# Side-chain replacements in a nanobody against a conserved Sulfolobaceae protein

The target is a conserved protein from Sulfolobaceae, or possibly one domain of it: MSLIDIMWKLVNYSIPLANDDFETYLTKDGTITEEGLNLWKDAIKAIREAYSKIDKGDKQSSFKLLSQALEKLNSIKSNKPLPPDAKVRFEEVKNNVSKAIELLKS

The starting binder is a nanobody (VHH): ELQLVESGGGLVQAGGSLTVSCAASGRGFSTYAVGWSRQAPGKERELVAVINSDGRALYADTVKGRFTISRDNAKNTLYLQMNSLKPEDTAMYYCAAFNTGDNPRAYWGQGTQVTVSG

Predicted structure:
Amino acid sequence: MSLIDIMWKLVNYSIPLANDDFETYLTKDGTITEEGLNLWKDAIKAIREAYSKIDKGDKQSSFKLLSQALEKLNSIKSNKPLPPDAKVRFEEVKNNVSKAIELLKS
Amino acid sequence: ELQLVESGGGLVQAGGSLTVSCAASGRGFSTYAVGWSRQAPGKERELVAVINSDGRALYADTVKGRFTISRDNAKNTLYLQMNSLKPEDTAMYYCAAFNTGDNPRAYWGQGTQVTVSG
């Protein structure tokens, strides 16, 4: 998949799907703290902004934003194991962000 | 709040074609990314295709070249044309709408069954 395809999937599918986990049950049952939810919200905002910058050809801003987003995603701590489906969706977001960062290096 | 109702599923022979539809009711269909996921028995739900408000589409590799997603914003309807169907395409097909703004969310329909006999 191209960089624009990966970013499109992140914004239009991966994030909305995973955000439902964070907003619906992970924070409410204590699996993710309020700090973890804020990290998630900050990360997805940065990813959406990176998509806009890529669309405009601004690779440097995009790289910075995605690197910051990945750092935030990797900093989210869970108090108990993520449910399997939620873990798959969360890892998909992280993996696609990592792929986009690698494509921006090339 | 968007309500989604799938239709058009059924039994079809391998190599055949089928179109499934999703009727949306509620506000703002034209502003959502909308798509199809599927779930076979004993498997996790997987993305099939998604199309955003401006018509850009993304497909799972397993369906590329065989499936076509389209939307009609005037009719609040999403379509999936499935060609060259294989037994492994057998699944419950779910329509989904994705709010991609500041509070991203997913809305799901009840599903329509597609069974491919081969």

Residues are numbered sequentially along each chain, without an antibody numbering scheme. Every structure and binding outcome here comes from a structure prediction model, and none has been measured in an assay.

## The site

The nanobody sits on a mostly helical surface of the target. Its CDR2 loop gathers Val50, Asn52, Arg56 and Leu58 around target Trp8, while Ala33 of CDR1 rests against target Asn12.

In CDR3, Phe98 lies against target Tyr13 and Pro16, Thr100 meets target Val11 and Asn12, and Pro104 sits among target Ile15, Pro16, Asn19 and Ile44. Binder Asp102 and Arg105 form salt bridges with target Arg48 and Asp20, respectively. From the framework, Leu47 touches target Tyr13, Trp108 touches target Leu17, and Glu44 lies near the similarly charged target Asp85.

Each round makes one replacement in the current lead, the best design so far, beginning with the starting nanobody.

## Round 1: F98Y

F98Y, in CDR3, scores above the starting design and becomes the current lead. Tyrosine keeps the phenylalanine ring and adds a hydroxyl, and it lies against target Tyr13 and Pro16 as before. Nearby, binder Thr100 loses its backbone hydrogen bond to target Arg48. The aromatic packing survives, but the contacts do not explain the gain.

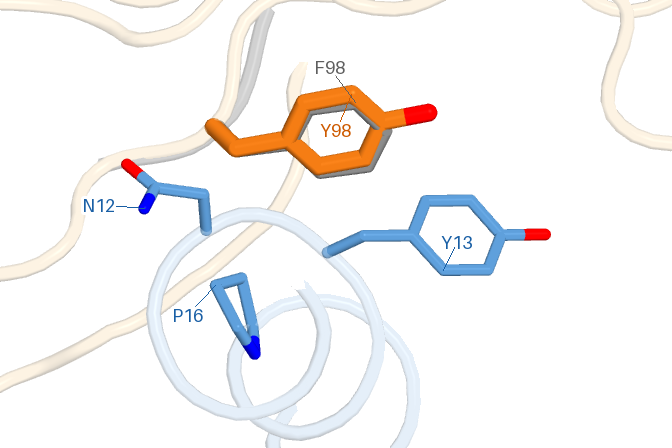
F98Y is shown with the old side chain in gray, the new one in orange, and target Asn12, Tyr13 and Pro16 in blue. Dashes in these pictures mark polar contacts in a single prediction; some don't hold up in repeat predictions, and the text doesn't count them.

## Round 2: P104H

Computed binding goes down sharply with P104H in CDR3, so the current lead keeps its proline. Pro104 nestles against target Ile15, Pro16, Asn19 and Ile44 and makes a backbone hydrogen bond to that asparagine. With histidine, the model cannot place the nanobody reliably, which leaves no new contacts to interpret. A larger, polar ring may fit poorly on this largely nonpolar patch.

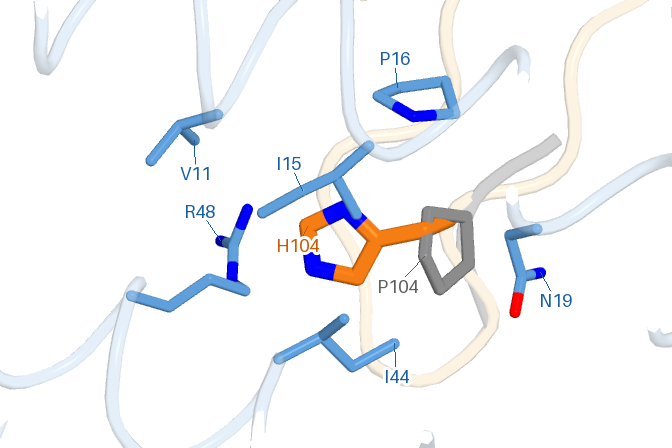
P104H is shown with nearby target residues, including Ile15, Pro16, Asn19 and Ile44.

## Round 3: T100W

T100W, also in CDR3, gives a poorer predicted binder and is set aside. Threonine touches target Val11 and Asn12, whereas tryptophan keeps Val11, leaves Asn12 and reaches target Tyr51. Binder Ser37 also gains a hydrogen bond to target Tyr13. New contacts need not add up to a better interface, and the small side chain's fit beside Asn12 may be worth more.

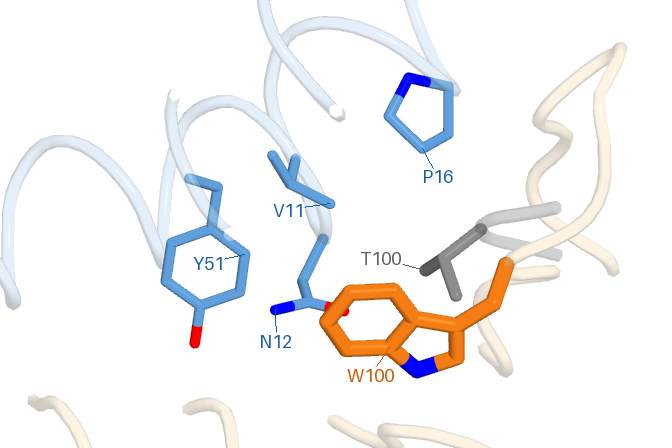
T100W appears beside target Val11, Asn12, Pro16 and Tyr51.

## Round 4: P104T

P104T scores far below the current lead and is dropped. Proline's contacts around target Ile15 and Ile44 give way to an uncertain binding arrangement. Threonine is close to proline in size, so bulk alone is an unlikely explanation. Proline's ring closes onto the backbone and restricts its rotation, which may hold CDR3 in a shape that suits the target.

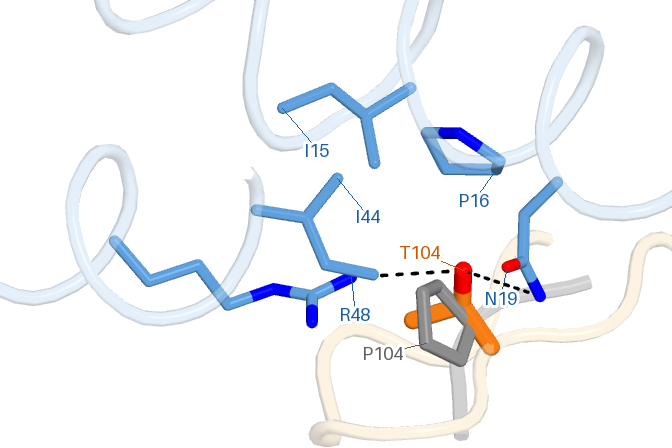
P104T is drawn with target Ile15, Pro16, Asn19, Ile44 and Arg48.

## Round 5: P104R

P104R is predicted to be severely damaging, and Pro104 stays. The model finds no dependable placement for the variant. Arginine puts a long, flexible, positive side chain where a compact ring meets target Ile15 and Ile44. Repulsion from target Arg48 could add to the cost, although it would not account for the threonine result.

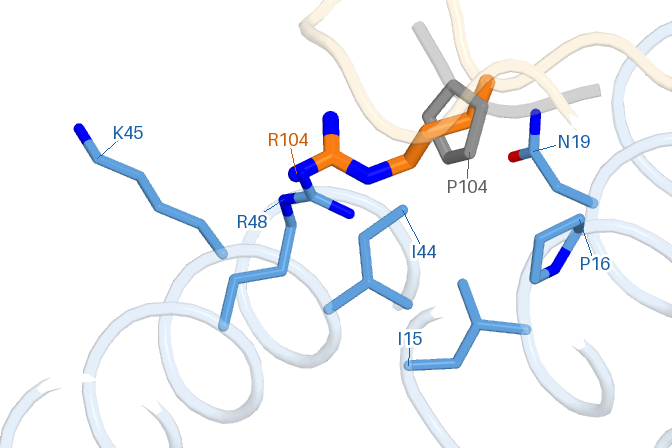
P104R is shown among target residues including Ile15, Ile44, Lys45 and Arg48.

## Round 6: N103S

N103S, in CDR3, leaves computed binding about the same, and the current lead retains asparagine. Asn103 only grazes target Asn19 and Glu23, and serine makes no consistent contact with the target. There appears to be little to lose here, even directly beside binder Pro104.

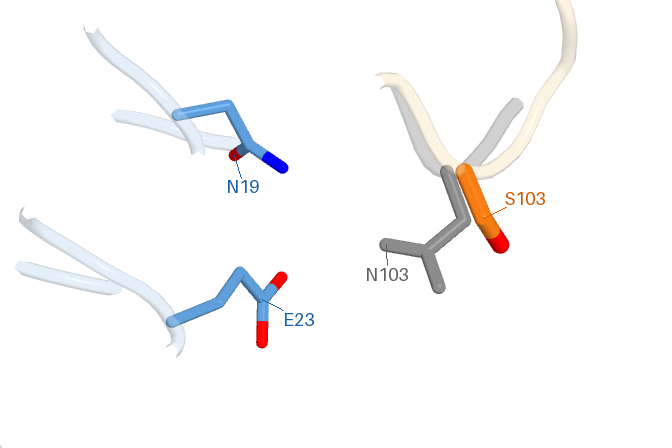
N103S appears with target Asn19 and Glu23.

## Round 7: P104A

P104A scores below the current lead and is not kept. The drop is smaller than with histidine, threonine or arginine, but the modelled complex is again uncertain. Small, nonpolar alanine may be less disruptive beside target Ile15 and Ile44, while still lacking proline's packing surface and backbone restraint.

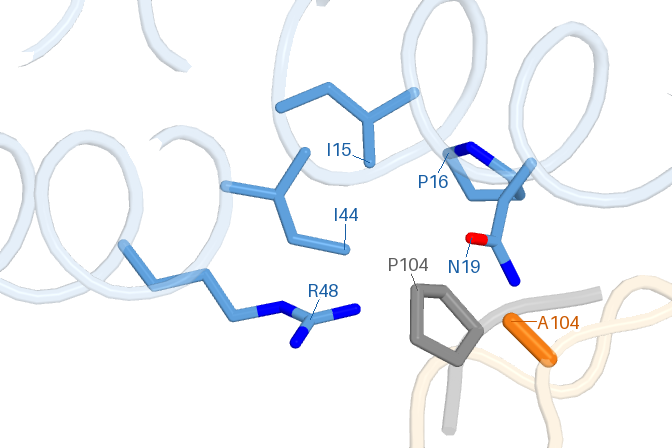
P104A is viewed against target Ile15, Pro16, Asn19, Ile44 and Arg48.

## Round 8: Y98V

With Y98V, the nanobody is a far poorer predicted binder, so Tyr98 remains. The tyrosine lies against target Tyr13 and Pro16, whereas the valine variant cannot be positioned with confidence. Both phenylalanine and tyrosine support this packing, which suggests that it needs the reach and flat face of an aromatic ring. Valine is hydrophobic but offers neither.

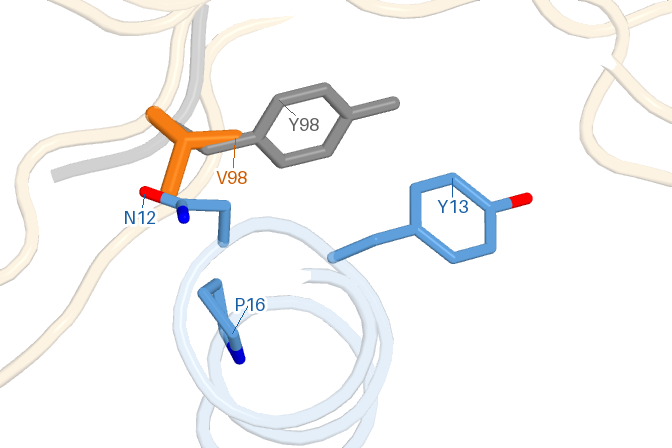
Y98V is drawn beside target Asn12, Tyr13 and Pro16.

## Round 9: P104E

P104E sends computed binding far down and is discarded. No reliable arrangement takes the place of proline's contacts with target Ile15, Pro16, Asn19 and Ile44. Glutamate could in principle pair with target Arg48, yet both charges fare badly at this position. Loss of proline's shape and rigidity is the simplest reading of all these variants.

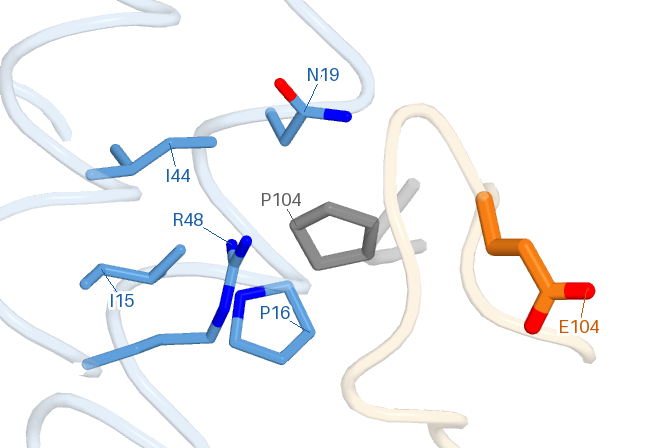
P104E is laid onto the earlier design's pose, with target Ile15, Pro16, Asn19, Ile44 and Arg48.

## Round 10: R56L

The CDR2 replacement R56L is predicted to be highly damaging and is not carried forward. In the current lead, Arg56 rests on target Trp8 and forms a salt bridge with target Asp5. With leucine, the nanobody's placement becomes doubtful. A branched, wholly nonpolar side chain may be ill suited to a spot beside an acidic group, though this round cannot separate charge from polarity or shape.

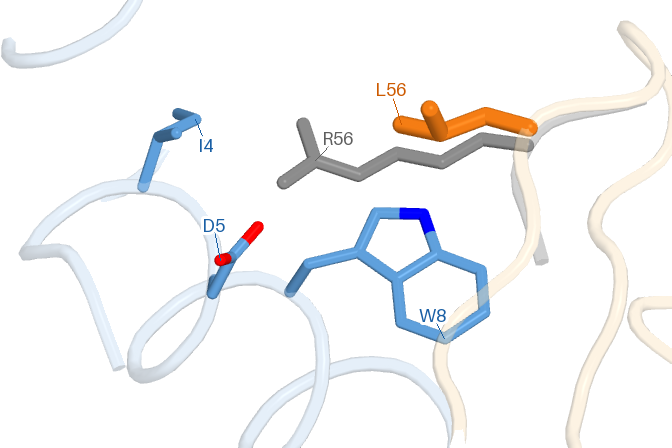
R56L is shown with target Ile4, Asp5 and Trp8.

## Round 11: A33L

A33L, in CDR1, scores far below the current lead, which keeps alanine. Ala33 reaches target Asn12 with only a methyl group for a side chain, and the leucine variant yields no trustworthy complex. The surfaces probably approach too closely here to admit leucine.

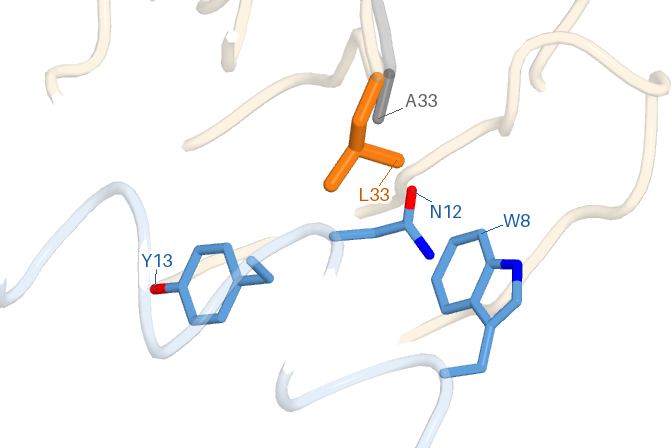
A33L is laid onto the earlier design's pose, beside target Trp8, Asn12 and Tyr13.

## Round 12: I51T

Computed binding goes up with I51T in CDR2, and it joins F98Y in the current lead. Both isoleucine and threonine merely brush target Trp8, so the visible changes lie with their neighbours. Binder Asn52 now packs against target Asn12 and hydrogen bonds to it, and binder Asp54 gains a hydrogen bond to target Trp8. The benefit is plausibly indirect, with the smaller, more polar residue letting the loop settle differently.

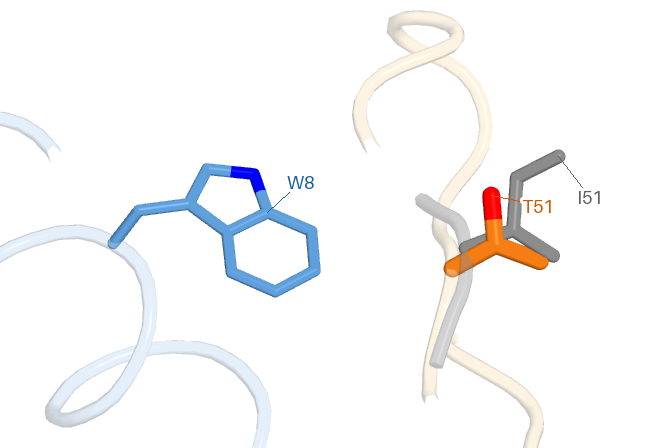
I51T appears with target Trp8.

## Round 13: L58W

L58W, in CDR2, makes a much poorer predicted binder, and leucine is retained. Either side chain lies against target Trp8 and Lys9, and the variant adds a contact between binder Thr100 and target Val11. However, the Asn52 and Asp54 interactions that the binder gained in the previous round disappear. The bulky indole may displace CDR2, keeping its own contacts at its neighbours' expense.

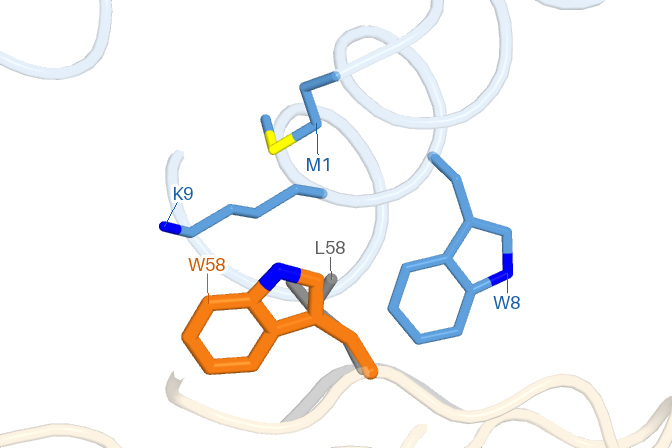
L58W is drawn with target Met1, Trp8 and Lys9.

## Round 14: N52T

N52T, in CDR2, is predicted to be advantageous and enters the current lead alongside F98Y and I51T. Like asparagine, threonine touches target Trp8 and Asn12, but its hydrogen bond goes to Trp8 instead of Asn12. Binder Asp54 loses its own bond to Trp8, while binder Ala106 gains a backbone hydrogen bond to target Asp20. Threonine's compact pairing of hydroxyl and methyl may suit this partly polar spot, although the gain cannot be traced to any one contact.

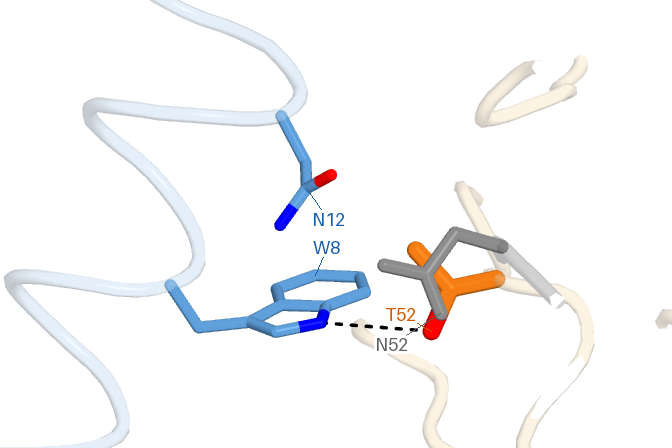
N52T is shown beside target Trp8 and Asn12.

## Round 15: A33S

A33S is predicted to be tolerated, scoring about level with the current lead, and is not adopted. Serine preserves alanine's contact with target Asn12 and adds a hydrogen bond to that residue's backbone. The bond may only repay the cost of taking a hydroxyl out of water. Together with A33L, this suggests that small size matters most here.

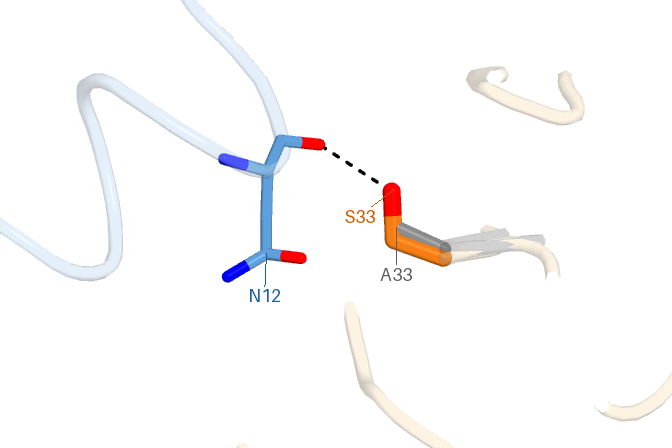
A33S appears next to target Asn12.

## Round 16: N99Q

N99Q, in CDR3, scores above the current lead and is carried forward. Glutamine extends the same amide group by one methylene. Both residues make only glancing contact with target Pro16, so the contacts leave this improvement unexplained.

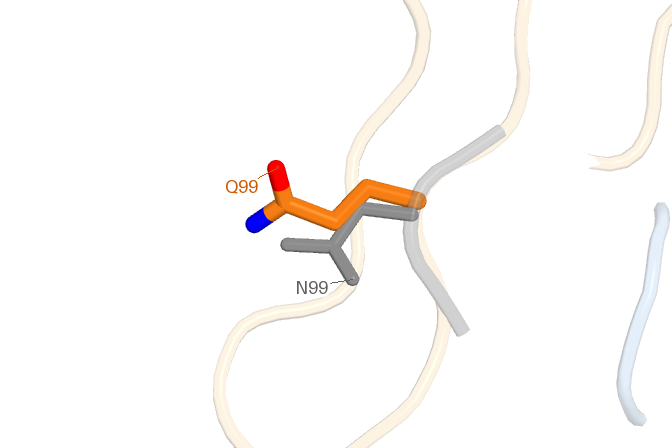
N99Q is shown with no target residue close enough to be drawn.

## Round 17: R56N

Computed binding is essentially unchanged by R56N in CDR2, and arginine stays. In the current lead, Arg56 rests on target Trp8 without the earlier salt bridge to target Asp5, and asparagine keeps the Trp8 contact. A positive charge therefore seems dispensable in this design. Polarity or shape could distinguish asparagine from leucine, but the two replacements are made in different leads, which weakens the comparison.

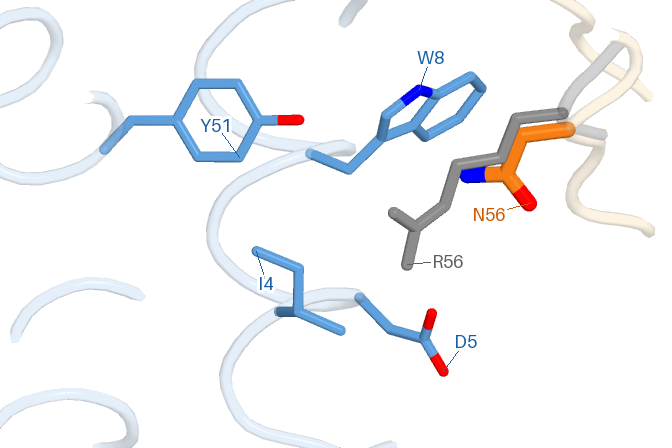
R56N is drawn with target Ile4, Asp5, Trp8 and Tyr51.

## The resulting design

The best design combines I51T, N52T, F98Y and N99Q: ELQLVESGGGLVQAGGSLTVSCAASGRGFSTYAVGWSRQAPGKERELVAVTTSDGRALYADTVKGRFTISRDNAKNTLYLQMNSLKPEDTAMYYCAAYQTGDNPRAYWGQGTQVTVSG

It scores far above the starting nanobody, and its interface is predicted with confidence. Binder Thr52 still lies against target Trp8 and Asn12, though its hydrogen bond to Trp8 is not evident in the final model. The backbone bond from binder Ala106 to target Asp20 persists.

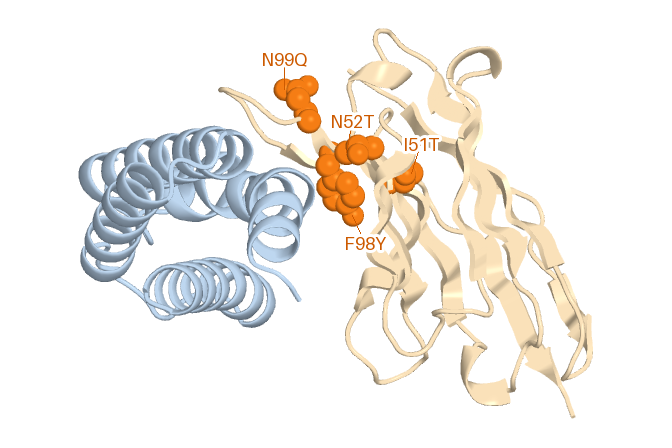
The whole final complex is shown with the target in pale blue, the binder in pale orange, and side chains that differ from the start as orange spheres.

## What this target wants from a binder

In CDR3, the predictions favor proline at position 104, set against target Ile15, Pro16, Asn19 and Ile44, and every alternative tried there lowers computed binding. They favor an aromatic ring at 98 against target Tyr13 and Pro16, with tyrosine ahead of phenylalanine. Binder Asp102 pairs with target Arg48, and framework Leu47 and Trp108 cover target Tyr13 and Leu17, in both the starting and final models, though their importance is untested.

Around target Trp8 and Asn12, the predictions favor modest side chains on the binder: alanine or serine at 33, threonine at 52 and leucine at 58. Position 56 accepts polar arginine or asparagine. Thr51 and Gln99 improve predicted binding while hardly meeting the target, so residues beside the contact positions also deserve attention.

The predictions argue against leucine at 33 or 56, tryptophan at 58 or 100, and valine at 98. Overall, they favor keeping the proline and the aromatic ring in place and making small adjustments around them and in CDR2.